User: The target is a YugN family protein from Sporosarcina, possibly a single domain of it: MDFINTGLEDISVTFPIAKEVAAKYDLVLAGQWDYERVTFDKKYTVAEGIYYLRVYAITPGGDIGSNDAVLEFITPQLGKHYYPHGVEYGEDEFYPPFVVNDCKKTIAAFVKDLQAVNLK

The starting binder is an antibody Fv with these heavy and light chains: VH: QVQLQQSGPEVVKPGASVKMSCKASGYSITEYAMHWVRQKPGQGLDWIGYIDLKNALIDYDEKFKGKATLTSDTSTSTAYMELSSLRSEDTAVYYCARDGDDDSDQLGFYYWGQGTLVTVSS VL: DIVMTQSPDSLAVSLGERVTMNCKSSQSLFLSRYNKNALAWYQQKPGQSPKLLIYWASTRASGVPDRFSGSGSGTDFTLTISSVQAEDVAVYYCQQNQLPLTFGGGTKLEIK

Structure prediction before any mutation:
Amino acid sequence: MDFINTGLEDISVTFPIAKEVAAKYDLVLAGQWDYERVTFDKKYTVAEGIYYLRVYAITPGGDIGSNDAVLEFITPQLGKHYYPHGVEYGEDEFYPPFVVNDCKKTIAAFVKDLQAVNLK
Amino acid sequence: QVQLQQSGPEVVKPGASVKMSCKASGYSITEYAMHWVRQKPGQGLDWIGYIDLKNALIDYDEKFKGKATLTSDTSTSTAYMELSSLRSEDTAVYYCARDGDDDSDQLGFYYWGQGTLVTVSS
Amino acid sequence: DIVMTQSPDSLAVSLGERVTMNCKSSQSLFLSRYNKNALAWYQQKPGQSPKLLIYWASTRASGVPDRFSGSGSGTDFTLTISSVQAEDVAVYYCQQNQLPLTFGGGTKLEIK
Repeated sequence: MDFINTGLEDISVTFPIAKEVAAKYDLVLAGQWDYERVTFDKKYTVAEGIYYLRVYAITPGGDIGSNDAVLEFITPQLGKHYYPHGVEYGEDEFYPPFVVNDCKKTIAAFVKDLQAVNLK
Repeated sequence: QVQLQQSGPEVVKPGASVKMSCKASGYSITEYAMHWVRQKPGQGLDWIGYIDLKNALIDYDEKFKGKATLTSDTSTSTAYMELSSLRSEDTAVYYCARDGDDDSDQLGFYYWGQGTLVTVSS
Repeated sequence: DIVMTQSPDSLAVSLGERVTMNCKSSQSLFLSRYNKNALAWYQQKPGQSPKLLIYWASTRASGVPDRFSGSGSGTDFTLTISSVQAEDVAVYYCQQNQLPLTFGGGTKLEIK
């Protein structure tokens, strides 16, 4: 499930600021990041299984890990984790409504806080 | 041939941190999840957590959140676990283990490191 | 968390005997997506790392002798050694393979 028109794609902030603000909303660094890409994850463990809200960001400078790294966000996703294969994001997957609603609230709050420090 | 070579034993004092390594060969660590397992002396196996670089996932058993930190360096094909605020009850052998031979069909740890003994003593 | 309970805690048998040991889970391990039970069995000999014996409850891992077999479904699982050999002296662990992963307490096998 993709979350479109959130305002997140209009945000540019430094990596340390993004990480600090993300932590307020239980968005933590995912299992892999490199000098060009980072993902922030919020995990949901519910009766239907394990779901991840995934907030993706890239840096044009390839400098993730630097205090000066500037992130640009892309469309975040909600997916269901099928261990060990991966995460399914398809529209035919079942997403519990209360999880979807919490994702929308989380993204909206994250965007609102980042607007105060937006470099764009 | 797949091998997992772990770093040597550590003797540390309470309150210290230790960072151990698991060097993978015979496959790319970006293709399979790496798990970590604790075994206290004379006791059973405890799952600590895993890192899945293919899907960019990381997770921990609740009792190891804030205690263990899992990272990887793809350029050296090496997975790491750091344990913080060590206490005497953290004395154990720590294993790295890889998820099986076929990532679509196998659920189980087919490859294991030799273990890293961490001794926490005053 | 899914609790895994193994029984017996230990057993001693003569060479060539058939051995069974049990593993129970606190909830069903059946995965409808795979039509299989997410359960593995490991052997750990003294001073060694664990070795995978069985996965998907009944599938023998590569290189594991035919005398080892797994059975069961849902919450009740069994590891069987059809004719115990001297090299089978070990602790046997079951593991459920849904996150967070959990192990049973082990069954120690000894030869009389």

Where does it sit?

Model: On strands bearing target K43, Y52, R54, H81 and H85, and loops bearing A30, G31, Y83 and P84. Heavy CDR-H2 lies against the strands and G31, while both chains surround target Y83. Numbering is sequential along each chain, and antibody residues are marked heavy or light. All structures and binding effects here, however plausible, are computed rather than measured.

User: What does heavy D105N/light L101Y do?

Model: The modelled interaction is essentially unchanged, so the start remains the incumbent. Heavy N105 in CDR-H3 gains a hydrogen bond to target H85, while light 101 in CDR-L3 only grazes Y83 with either side chain. Heavy A33 replaces heavy H35 in packing against Y83, and light R33 loses its salt bridge to target E88. Gains and losses may cancel.

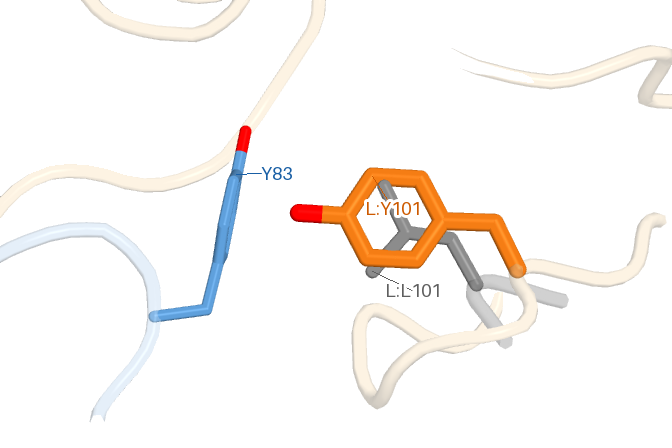
Light L101Y beside target Y83, with the old side chain gray, the new one orange and target residues blue. Only one of the repeated predictions is pictured each time, with dashes for its possible hydrogen bonds; the description keeps to bonds found in a majority of the models.

User: And heavy L57F/G108V?

Model: The modelled interface deteriorates sharply, and the mutant has no reliable placement. Heavy L57 in CDR-H2 nestles against target Y52, H81 and V87, whereas heavy G108 in CDR-H3 has no lasting contact. An aromatic ring might crowd the first site, or valine might restrict the loop; the pair cannot distinguish these.

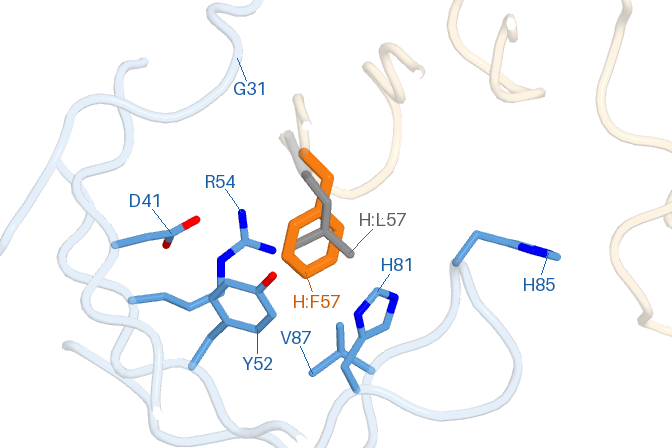
Heavy L57F among target Y52, R54, H81 and V87.

User: What about heavy F109G?

Model: It is about level with the incumbent by the score, and is not kept. This CDR-H3 ring only brushes target Y83, and glycine makes no persistent contact. Heavy L57 also loses touch with target V87. Neither contact seems important.

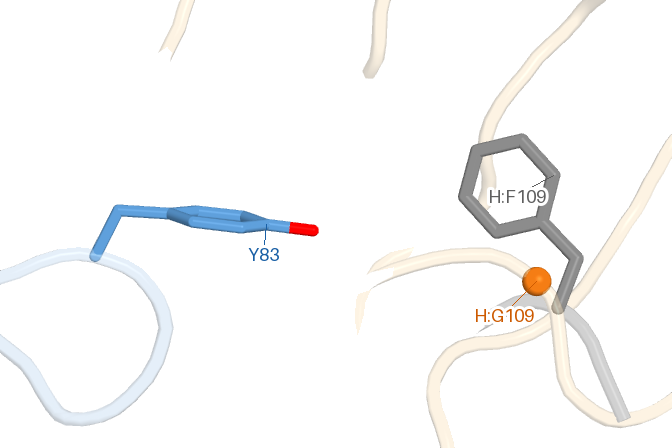
Heavy F109G near target Y83.

User: How does heavy D99Y/L107S fare?

Model: The modelled interaction gets much weaker, with no trustworthy binding geometry. In the incumbent's CDR-H3, heavy D99 skims target Y83 and P84, and heavy L107 packs against both. Serine gives up that hydrophobic cover and tyrosine adds bulk nearby, so either could be responsible.

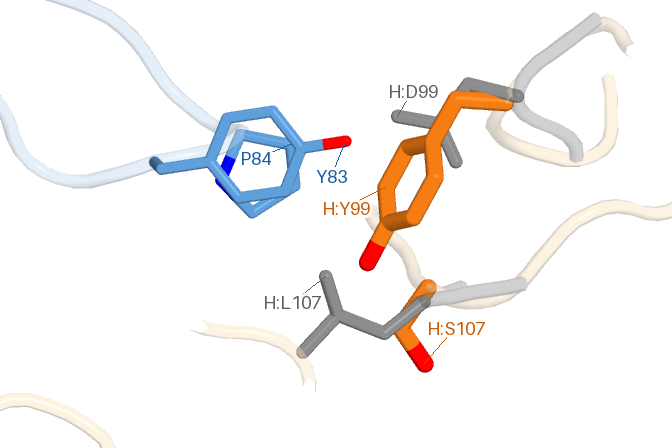
Heavy D99Y/L107S beside target Y83 and P84.

User: What happens with light R33L?

Model: This mutant is inferior by the score. In CDR-L1, leucine keeps arginine's packing against target Y82 but cannot form its salt bridge with E88. That is an incomplete explanation, since the bridge also disappears in heavy D105N/light L101Y without a net cost.

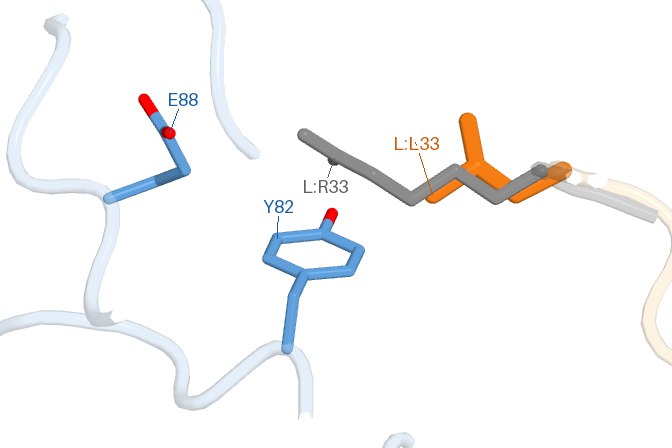
Light R33L with target Y82 and E88.

User: And heavy N55R/light L99M?

Model: The modelled interface deteriorates badly, leaving the antibody's position uncertain. Heavy N55 in CDR-H2 normally hydrogen-bonds to the backbone of target H85 and, through its own backbone, to R54. Light L99 in CDR-L3 rests against target Y83. A long cation may suit the first site poorly, but methionine could also disturb the second.

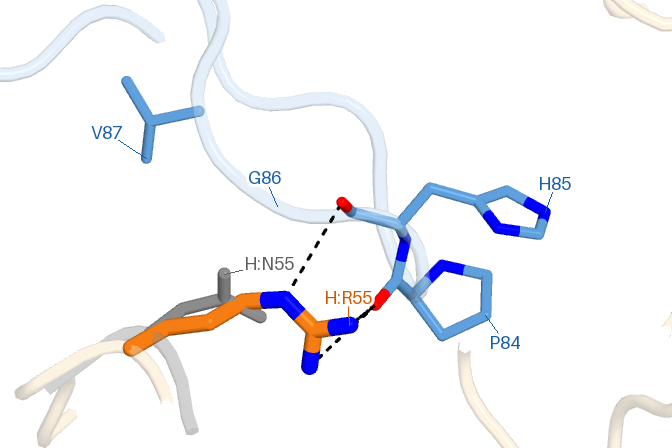
Heavy N55R near target P84, H85, G86 and V87.

User: What does heavy H35W/Y50K give?

Model: A far inferior design by the score, without a dependable pose. Heavy H35 in CDR-H1 and heavy Y50 in CDR-H2 both pack against target Y83, and the histidine also hydrogen-bonds to it. Enlarging one ring and exchanging the other for a charge plausibly spoils that enclosure, though their separate effects are unknown.

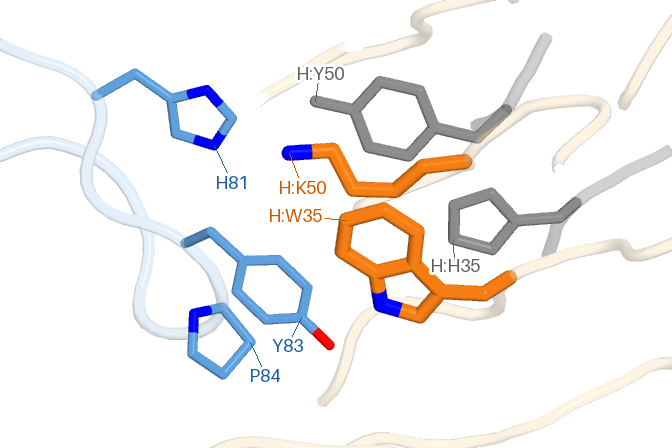
Heavy H35W/Y50K around target H81, Y83 and P84.

User: What about heavy S104P?

Model: The modelled interaction holds steady, and the incumbent stays. Serine at this CDR-H3 position has no regular partner. With proline, the backbone hydrogen-bonds to target H85, but the extra bond brings no evident benefit.

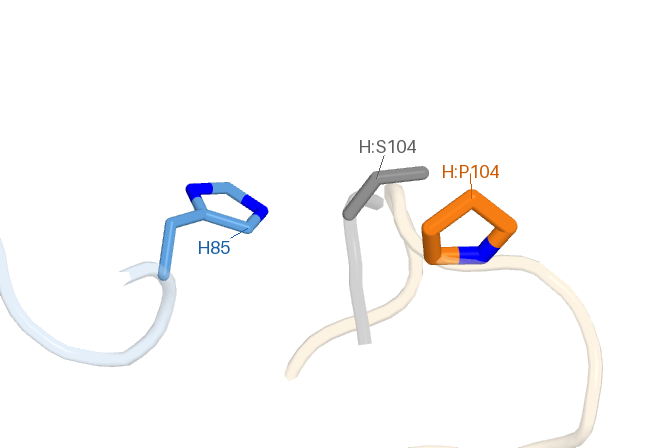
Heavy S104P beside target H85.

User: And heavy D99N?

Model: The modelled interaction gets stronger, and this mutant becomes the incumbent. Where aspartate only skims target Y83 and P84, asparagine hydrogen-bonds to Y83. A neutral amide of similar size can donate a hydrogen bond and is probably easier to bury than a carboxylate. The gain comes despite light R33 losing its bridge to target E88.

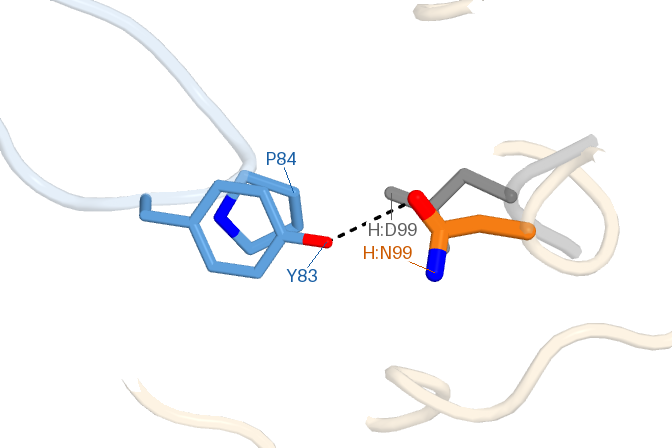
Heavy D99N beside target Y83 and P84.

User: How does heavy D102I/light R33Y compare with that?

Model: The modelled interface improves, so both replacements join heavy D99N in the incumbent. Heavy D102 in CDR-H3 has no stable contact, whereas isoleucine packs against target P84 and H85. Light 33 gives up its packing on target Y82, and the tyrosine finds no steady partner. Hydrophobic cover over the two rings is a plausible reason, but neither replacement can be credited alone.

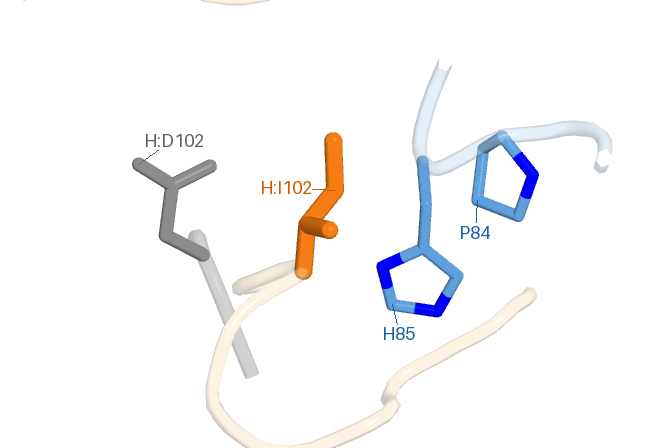
Heavy D102I with target P84 and H85.

User: What does heavy S104K do?

Model: By the score it roughly ties, and is not adopted. Neither serine nor lysine engages the target consistently. The incumbent's hydrogen bond from heavy D105 to target H85 disappears at little apparent cost.

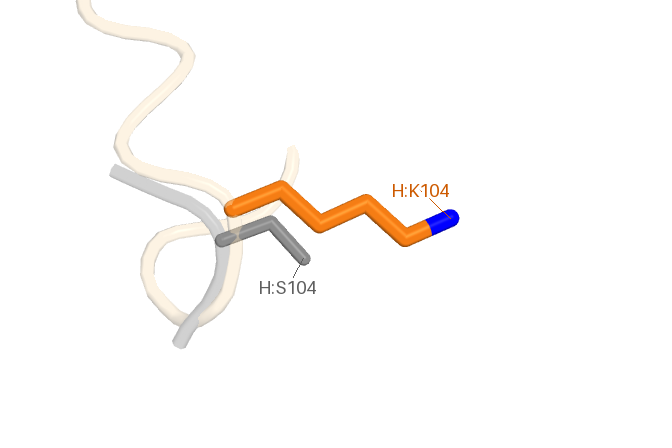
Heavy S104K, with no target residue near enough to draw.

User: And heavy L57Y?

Model: The modelled interaction becomes far weaker, and no convincing pose emerges. The incumbent's leucine fits against target Y52, R54 and H81. This single replacement, together with the earlier phenylalanine mutant, suggests that the space suits a branched aliphatic side chain better than an aromatic ring.

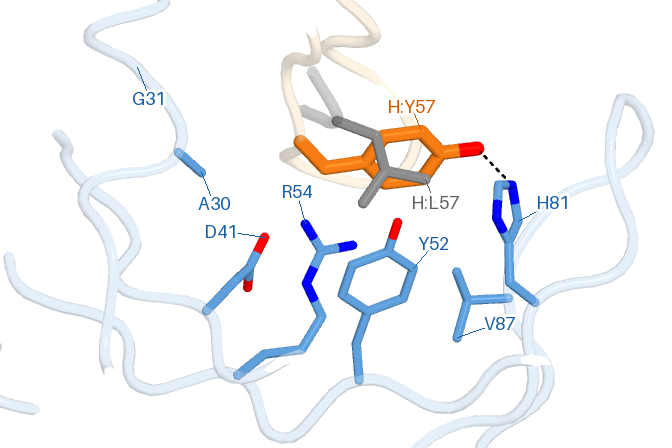
Heavy L57Y among target Y52, R54, H81 and V87.

User: What about heavy I102D/D105E?

Model: The modelled interface is much the same, so the incumbent stands. Restored heavy D102 only brushes target P84 and H85, and the longer heavy E105 loses the hydrogen bond to H85. The contacts do not explain the tie, which cautions against attributing the earlier gain to isoleucine's packing alone.

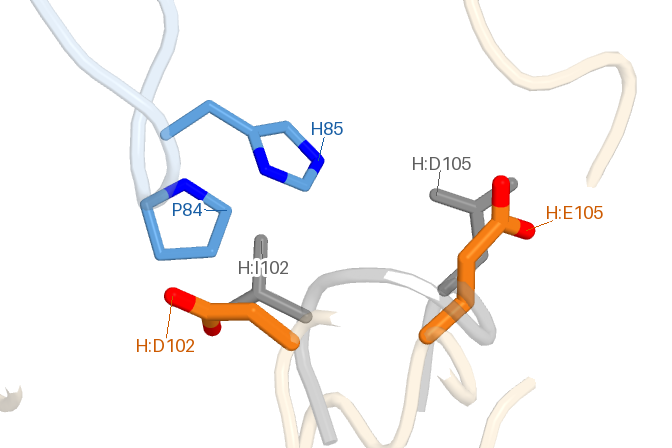
Heavy I102D/D105E near target P84 and H85.

User: How does heavy L107K/light L101S fare?

Model: It is markedly inferior by the score. Heavy K107 still packs on target Y83 and hydrogen-bonds to its backbone, but loses leucine's contact with P84. Light S101 no longer reaches Y83. Heavy N99 also loses its bond to Y83, and light Y34 its packing on target H85. The pair seems to unsettle the fit around this loop, perhaps by putting charge where hydrophobic cover is preferred.

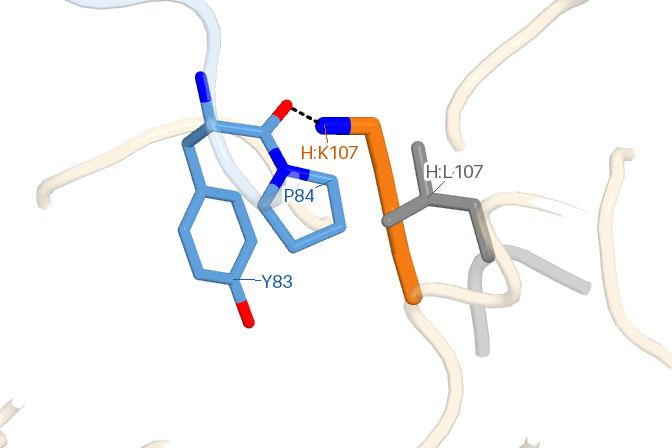
Heavy L107K beside target Y83 and P84.

User: And heavy N55K?

Model: The modelled interface deteriorates greatly. Lysine keeps the backbone bond to target R54 and adds packing on H85 and G86. Heavy L57 gains contact with target V87, and light Y34 with P84 and the H85 backbone. However, heavy I58 loses target G31, heavy D105 loses H85, and heavy L107 loses Y83. A long cation here may shift the whole fit, consistent with the arginine mutant.

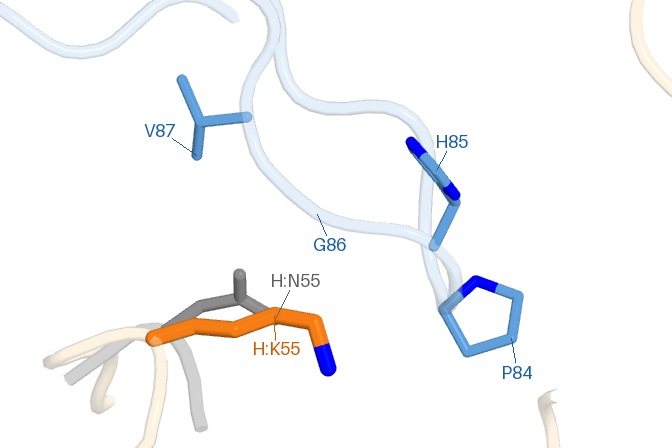
Heavy N55K near target P84, H85, G86 and V87.

User: Which design is best overall?

Model: The one carrying heavy D99N/D102I/light R33Y. It is far superior to the start by the score, with a moderately confident predicted interface: VH: QVQLQQSGPEVVKPGASVKMSCKASGYSITEYAMHWVRQKPGQGLDWIGYIDLKNALIDYDEKFKGKATLTSDTSTSTAYMELSSLRSEDTAVYYCARNGDIDSDQLGFYYWGQGTLVTVSS VL: DIVMTQSPDSLAVSLGERVTMNCKSSQSLFLSYYNKNALAWYQQKPGQSPKLLIYWASTRASGVPDRFSGSGSGTDFTLTISSVQAEDVAVYYCQQNQLPLTFGGGTKLEIK

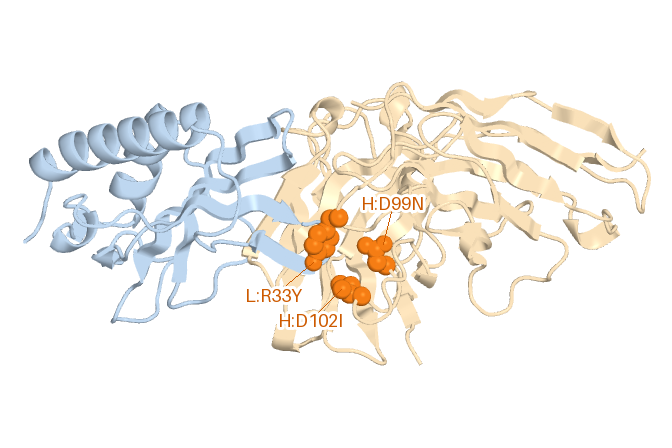
The final complex, with the target pale blue, the binder pale orange and side chains that differ from the start as orange spheres.

User: What does this target want from a binder?

Model: The predictions favor enclosing target Y83, with hydrogen bonds from heavy H35 and a neutral amide at heavy 99, and hydrophobic packing from heavy L107 and light L99. Of these, only the amide's benefit is isolated. Target P84 and H85 accept cover from heavy I102 and light Y34, though extra hydrogen bonds to H85 offer little predicted gain.

In CDR-H2, they favor compact asparagine at heavy 55 and leucine at heavy 57. The backbone of heavy A56 bonds to target G31 and R54, heavy I58 covers A30 and G31, and acidic heavy D59 pairs with K43, although these three positions go untested.

Heavy 104 and 109 appear tolerant. The predictions argue against aromatic rings at heavy 57, long cations at heavy 55 and leucine at light 33, and, less directly, against polar replacements of heavy L107 or added bulk around target Y83 at heavy 35 and 99.